# Designing a minibinder for the helix-and-strand face of a NEAT domain-containing protein

The target is a NEAT domain-containing protein from Eubacteriales, a member of a family best known for binding haem. The site poses a mixed chemical problem. One part is a greasy helix rich in leucine and alanine, which calls for hydrophobic side chains. Beside it lies a sheet whose strands carry small hydrophobic residues and threonines, with acidic and basic groups scattered around them. A loop joins the two regions and offers exposed backbone. A binder has to bury grease against the helix, match charges along the strands and satisfy that loop, all with one small surface.

The binder is a 69-residue minibinder made of three helices. Structures and outcomes alike are computed, so treat every effect on binding below as a model's reasonable guess, not a measurement.

Target sequence: MKKQFLIFALATALLFGASGPAYAVENDAVEAYAIARASQYLDGYSVGIEARGNGKIAVAMTVDGTGIMEKIGVREVEIEYKANGVWHYYESQFASEHPEFYEYNSRDFVGTTYFQGTPGVSYRVTLTVYARNSKGSDTGYITSYTVVCK

Starting design: MSEVLKLAKEILKEAEDLRAAFREIKEMLEKRLEAVKGNPEAREEVSQEGLSLIFIFEEIREERRKKQQ

In the starting model, the binder's Val4, Leu7 and Ile11 on helix 1 and Ile25 and Met28 on helix 2 lay against the target helix around Leu6, Leu10 and Leu14. Arg19, Arg23 and Lys26 on helix 2 paired with the target's Glu103, Asp108 and Asp64. Helix 3 covered the strands, with Phe55 over Ala58 to Ala60 and Thr112. Each step below was compared with the parent, meaning the best design up to that point.

## E44S with E58Q

Both swaps were on helix 3. Glu44 sat near the target loop, only grazing Val25, Glu26, Asn27 and Val30. Glu58, further along, lay against Gly111 and Thr112 on a strand.

The double swap came out ahead in the prediction and became the new parent. Ser44 now rested on Ala29 and hydrogen-bonded to the backbone of Val30, while Gln58 touched Val110. Elsewhere, the binder's Glu30 gained contacts with Tyr33 and Ile35. One likely factor is the removal of a negative charge near the target's Glu26, but the swaps were made together and neither can be credited alone.

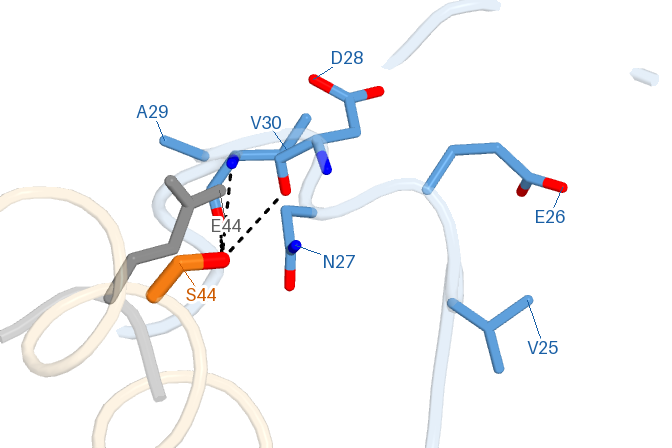
E44S in close-up, with the old side chain in gray, the new one in orange and target residues Val25 to Val30 in blue. These views use one predicted model apiece and draw its polar contacts as dashes; the description keeps to bonds found in a majority of the models.

## E3A with P40V

Glu3, near the start of helix 1, only brushed the target's Ala13. Pro40, at the beginning of helix 3, had a similarly slight contact with Ala29.

This pair was inferior by the score, so the parent stayed as it was. Neither Ala3 nor Val40 kept a steady contact with the target. The salt bridge between the binder's Glu24 and the target's Lys3 also disappeared, as did Gln58's contact with Val110. Since the original contacts were so slight, they don't explain the result well, and the pair can't be separated.

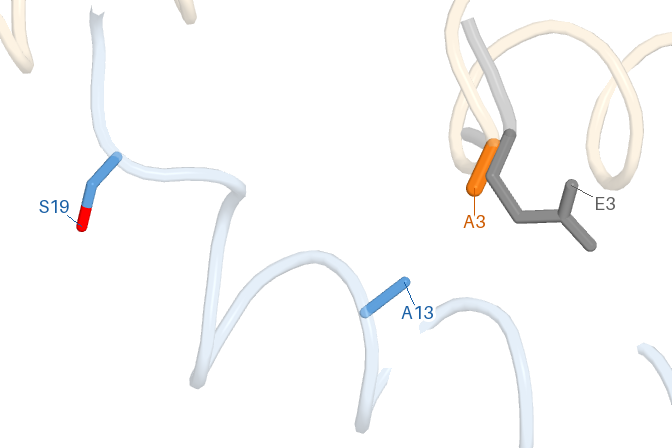
E3A in close-up, with target residues Ala13 and Ser19.

## R32K

Arg32 on helix 2 reached the end of the target helix, where it touched Leu14 and Leu15 and hydrogen-bonded to the backbone of both.

The prediction put this swap about level with the parent, which was kept. Lys32 held on to Leu14, including the hydrogen bond to its backbone, but let go of Leu15. Lysine carries the same positive charge and can still donate a hydrogen bond, which probably accounts for the small effect.

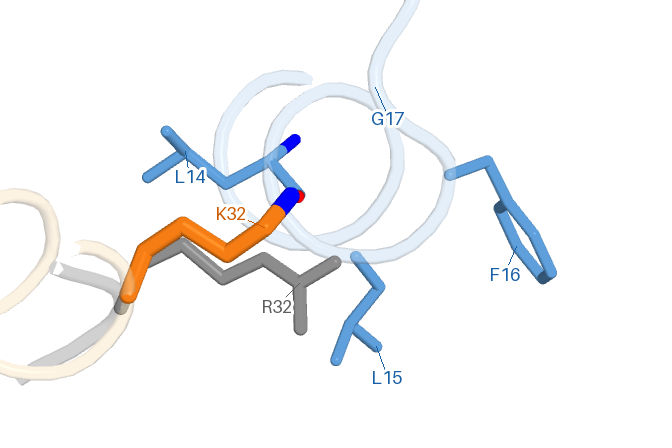
R32K in close-up, with target residues Leu14 to Gly17.

## L33V

Leu33, near the end of helix 2, made only a light contact with the target's Tyr33.

Affinity was expected to be reduced, and the parent was retained. Val33 had no steady contact with the target. The binder's Phe22 also lost its contact with Thr62, although Arg19 gained a hydrogen bond to Ser106. Valine's shorter side chain probably left the space beside Tyr33 less well filled.

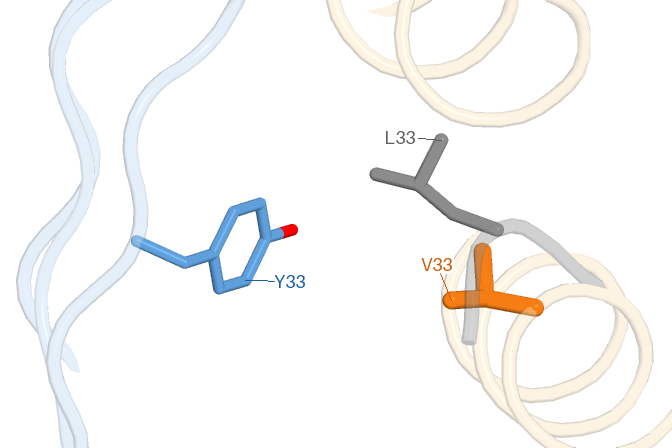
L33V in close-up, with target residue Tyr33.

## P40E with R43K

Pro40 again had its slight contact with Ala29. Arg43, one turn further along helix 3, lay against the target's Glu31 and formed a salt bridge with it.

The double swap came out behind in the prediction and was not carried forward. Glu40 and Lys43 both lacked steady target contacts, so the salt bridge to Glu31 was gone. Its loss is a plausible contributor, but this step alone can't say how much came from each swap.

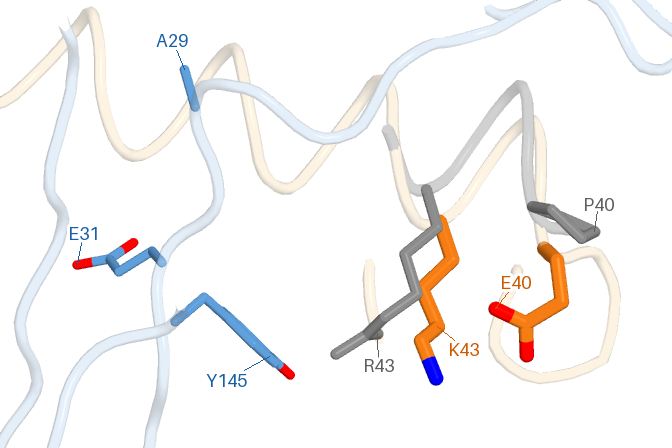
P40E and R43K in close-up, with target residues Ala29, Glu31 and Tyr145.

## L7V

Leu7 on helix 1 sat against Ala9 and Leu10, in the greasy stretch of the target helix.

There was next to no difference by the score, and the parent stayed in place. Val7 kept both contacts and added one with Leu6. Both side chains are hydrophobic, so either probably suits this surface.

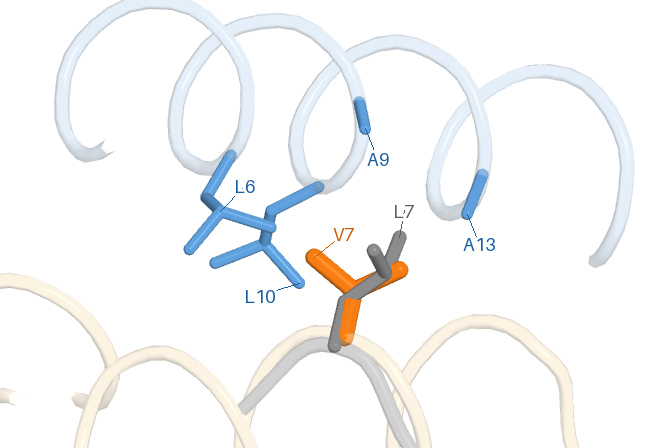
L7V in close-up, with target residues Leu6, Ala9, Leu10 and Ala13.

## Q58F

Gln58, which arrived in the first step, touched the target's Val110 from the far part of helix 3.

The swap was far inferior by the score, and Gln58 stayed. Curiously, Phe58 made more local contacts than glutamine had, reaching Val110, Gly111 and Thr112. Elsewhere, the salt bridge between the binder's Glu30 and the target's Arg37 was lost, along with Arg32's contacts at Leu15. Phenylalanine's large, nonpolar ring may fit poorly at this partly polar spot, but the local contacts don't show why the drop was so large.

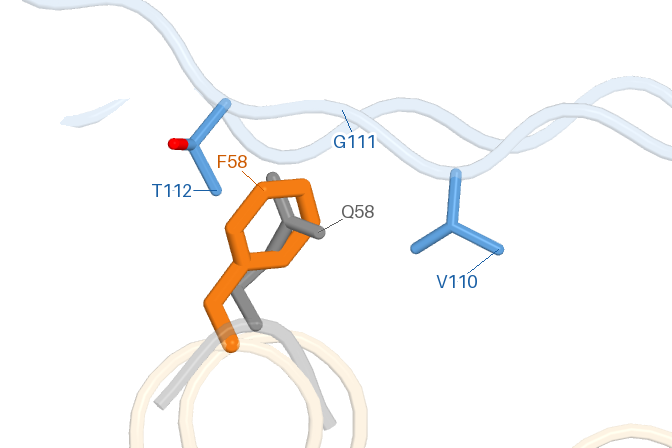
Q58F in close-up, with target residues Val110, Gly111 and Thr112.

## V4L with S44N

Val4 on helix 1 lay against Leu10, Ala13 and Leu14 of the target helix. Ser44 on helix 3 rested on Ala29 and hydrogen-bonded to the backbone of Val30.

Together these swaps were expected to reduce affinity, so both were dropped. Leu4 touched the same three residues as valine had. Asn44 lost the contacts with Ala29 and Val30, keeping only a faint one with Glu31. The visible loss was therefore at position 44, where the larger asparagine may not have fitted as closely, but the pair was never split.

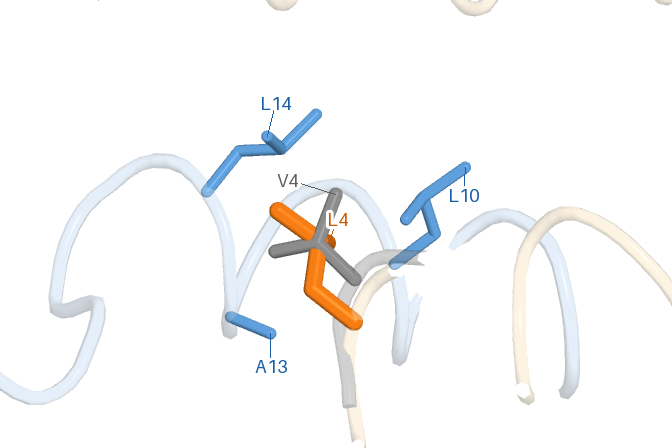
V4L in close-up, with target residues Leu10, Ala13 and Leu14.

## L51V

Leu51, in the middle of helix 3, sat against Gly48 and Glu50 on a target strand.

This swap was superior by the score and was carried forward, giving a new parent with Ser44, Val51 and Gln58. Val51 kept both earlier contacts and gained Ala32 and Tyr33. Two contacts elsewhere were lost, Glu24 with Lys3 and Met28 with Ile7. The smaller side chain probably let the binder settle more closely against this part of the sheet.

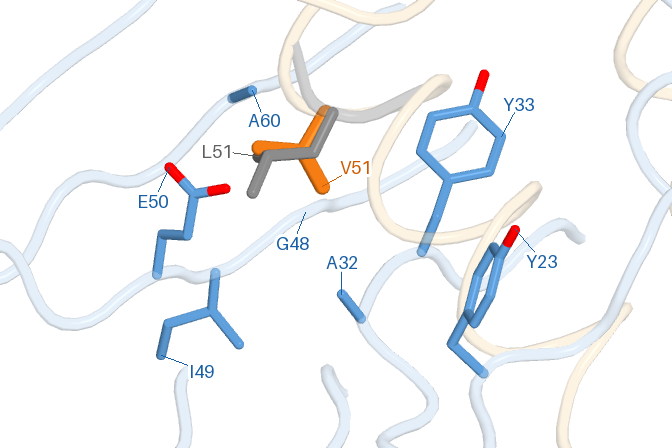
L51V in close-up, with target residues including Ala32, Tyr33, Gly48 and Glu50.

## F55M

Phe55 on helix 3 covered a patch of the sheet made up of Ala58, Ala60, Thr112 and Tyr114.

Methionine came out behind in the prediction, and the parent kept its phenylalanine. Met55 still touched Ala58 and Thr112 but no longer reached Ala60 or Tyr114. Methionine is hydrophobic too, so the likely cost was the loss of the broad aromatic ring.

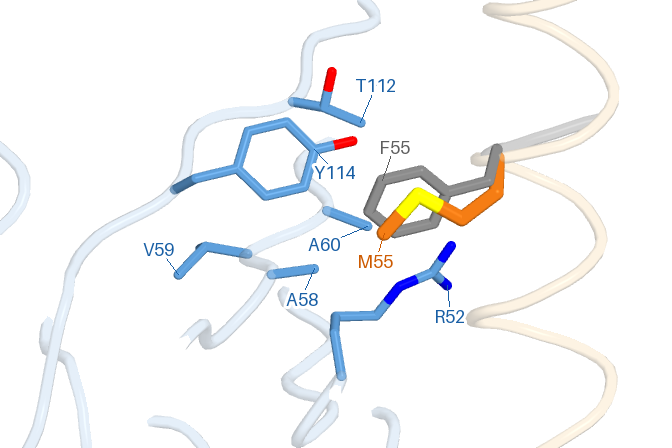
F55M in close-up, with target residues including Ala58, Ala60, Thr112 and Tyr114.

## R43K

This step tested position 43 by itself. In the parent, Arg43 still lay against Glu31 and formed a salt bridge with it.

The single swap was inferior by the score, and arginine stayed. As in the earlier double swap, Lys43 had no steady contact with the target. Both residues are positively charged, so charge alone was evidently not enough in the model. Lysine's shorter reach may be the reason.

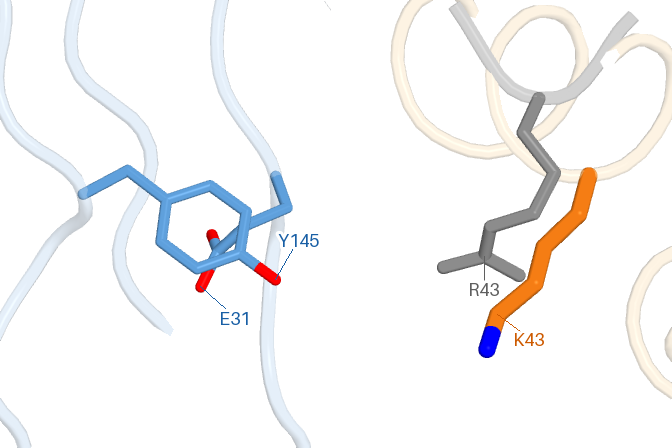
R43K in close-up, with target residues Glu31 and Tyr145.

## L29A

Leu29 on helix 2 was at the margin of the interface, with only a faint contact with the target's Leu14.

Affinity was expected to fall, and the parent was unchanged. Ala29 had the same faint contact with Leu14. Phe22 lost its contact with Thr62, and Arg32 lost its contacts at Leu15. The smaller side chain gives up hydrophobic bulk, which may matter here, although the direct contacts at position 29 don't show it.

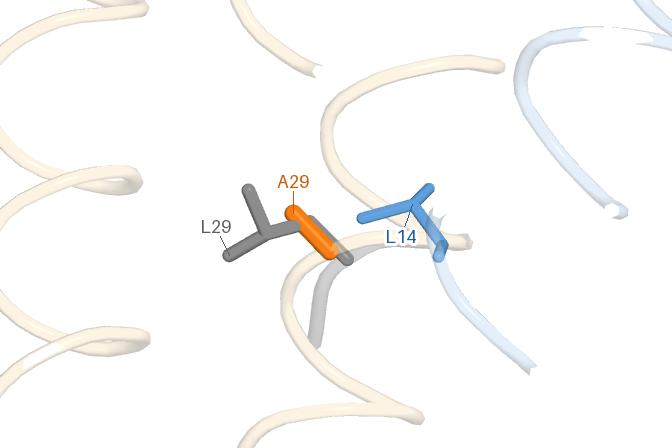
L29A in close-up, with target residue Leu14.

## L29Q

The same leucine was then swapped for glutamine, a side chain closer to it in size but polar.

The prediction placed this variant far behind the parent, which was kept. Gln29 still only grazed Leu14, while Phe22 and Lys26 both lost their contacts with Thr62. A polar amide is a poor match for greasy surroundings, which would fit a larger penalty than alanine's. Once again, the direct contacts barely changed.

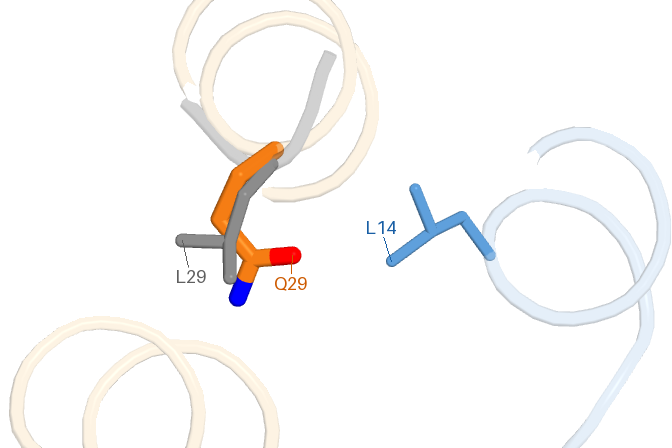
L29Q in close-up, with target residue Leu14.

## R43Y

Position 43 came up again, this time with an aromatic side chain replacing the arginine that was paired with Glu31.

Tyrosine was inferior by the score, and Arg43 remained. Tyr43 made only faint contacts with Glu31 and Tyr145, and Glu30 lost its contacts with Tyr33 and Ile35. Tyrosine has no positive charge to offer Glu31, so the lost salt bridge is a reasonable explanation.

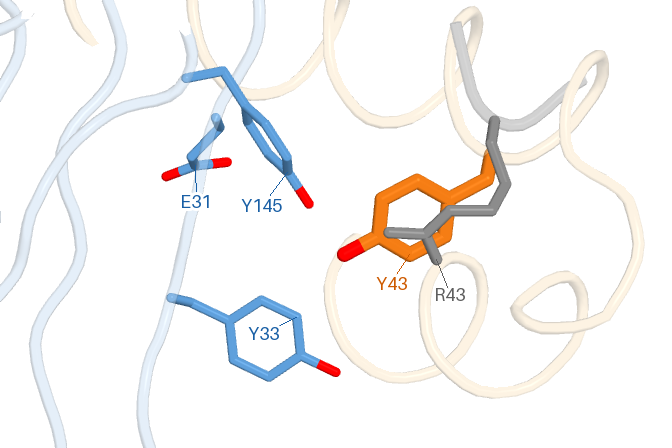
R43Y in close-up, with target residues Glu31, Tyr33 and Tyr145.

## Q48V

Gln48 on helix 3 faced the target's loop and the start of the neighboring strand, with slight contacts at Val30 and Ala32.

This swap came out far behind in the prediction and was rejected. The model no longer settled on a dependable placement of the binder, so there are no new contacts worth interpreting. Valine can't form the side-chain hydrogen bonds that glutamine can, but the slight contacts in the parent don't account for so large an effect.

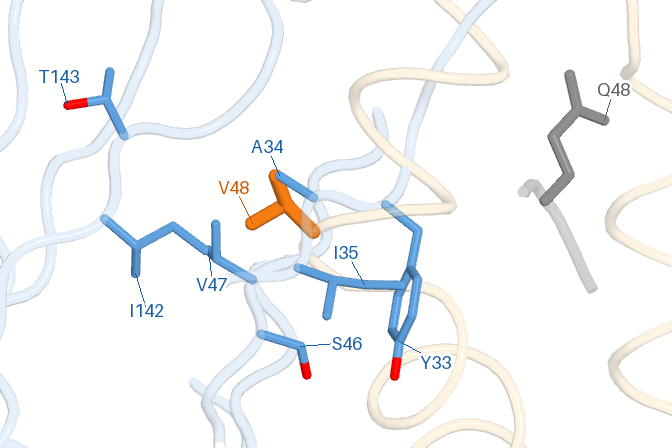
Q48V in close-up, with the variant laid onto the parent's pose and target residues including Tyr33, Ala34 and Ile35.

## L33V, on the newer parent

This swap had been tried before L51V was adopted. Now Leu33 lightly touched both Tyr33 and Ile35 of the target.

The result was again expected to be reduced affinity, and leucine stayed. Val33 had no steady target contact, and Phe22 and Lys26 lost their contacts with Thr62. The earlier inference still fits: valine is probably too short to fill this spot.

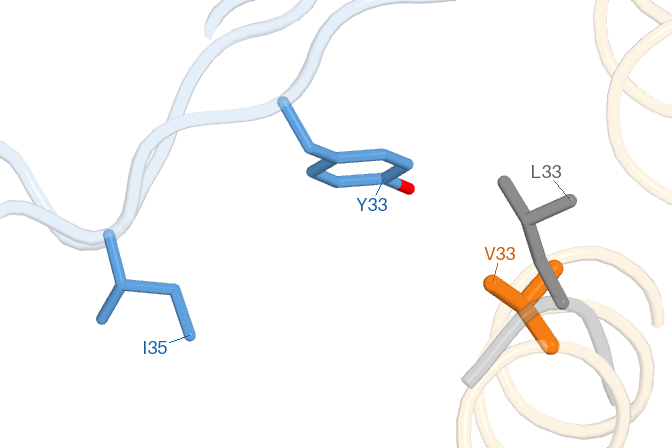
L33V in close-up on the newer parent, with target residues Tyr33 and Ile35.

## I25Y

Ile25 on helix 2 pressed against Leu10, at the heart of the greasy target helix.

Tyrosine was far inferior by the score, and the parent kept its isoleucine. Tyr25 had no steady contact with the target, and the damage extended to helix 1, where Val4, Leu7 and Glu10 lost contacts with Leu10, Ala9 and Leu6 respectively. A bulkier side chain with a polar hydroxyl was probably a poor fit for this hydrophobic patch.

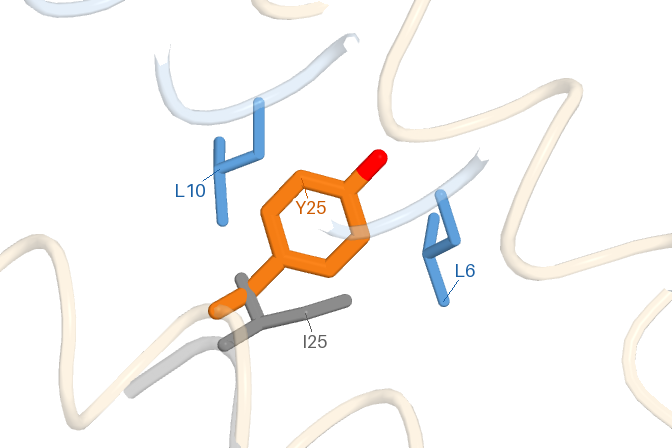
I25Y in close-up, with target residues Leu6 and Leu10.

## R19K

Arg19, at the start of the helix 2 interface, formed salt bridges with both Glu103 and Asp108 of the target.

Lysine came out ahead in the prediction and was carried forward. Lys19 kept the salt bridge with Glu103, exchanged the one with Asp108 for a hydrogen bond to that residue's backbone, and added a hydrogen bond to Ser106. Met28 also regained contact with Ile7. Lysine keeps the positive charge that this acidic region suits, though that doesn't explain why it surpassed arginine.

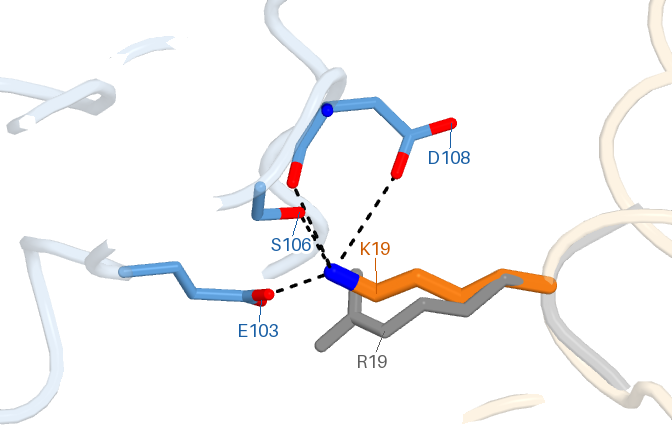
R19K in close-up, with target residues Glu103, Ser106 and Asp108.

## The best design overall

The best design combined E44S, E58Q, L51V and R19K, and was far superior to the starting design by the score.

Final design: MSEVLKLAKEILKEAEDLKAAFREIKEMLEKRLEAVKGNPEARSEVSQEGVSLIFIFQEIREERRKKQQ

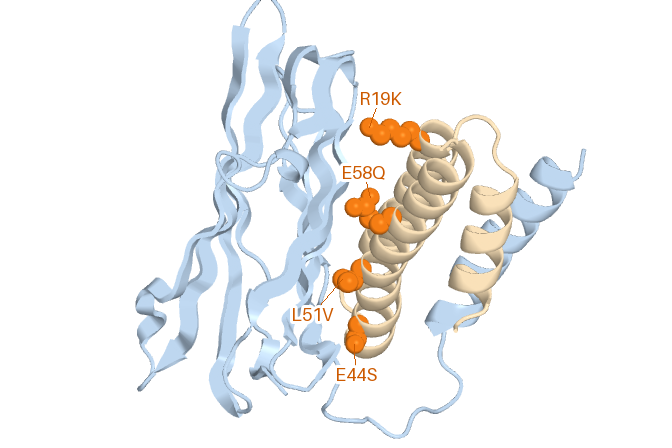
The whole final complex, with the target in pale blue, the binder in pale orange and the side chains that differ from the start as orange spheres.

## What this target wants from a binder

Against the target helix, the predictions favor hydrophobic side chains at binder positions 4, 7, 11, 25 and 28. Position 7 accepted leucine or valine about equally, but tyrosine at position 25 was heavily penalized. Nearby, leucine was favored at position 29, with alanine worse and glutamine far worse, and leucine beat valine at position 33 in two different parents.

Over the sheet, they favor the aromatic ring of Phe55 against the Ala58 to Ala60 patch, and valine rather than leucine at position 51. At position 58, phenylalanine was a poor replacement for glutamine even though it made more contacts, so contact counts alone are a weak guide. Glutamine's advantage over the original glutamate is less certain, because that swap came with E44S.

For charge, they favor lysine at position 19, facing Glu103, and arginine at position 43, facing Glu31, where neither lysine nor tyrosine held the salt bridge. Position 32 tolerated either arginine or lysine. Arg23 with Asp108, Lys26 with Asp64 and Glu30 with Arg37 also paired opposite charges in the final model, but those positions were never varied.

Along the loop, the predictions favor keeping Gln48 and avoiding valine there. Ser44 looks well suited to the Val30 backbone, but both comparisons at that position involved a second swap. The same doubt covers Glu3 and Pro40, which were changed only in pairs that fell behind.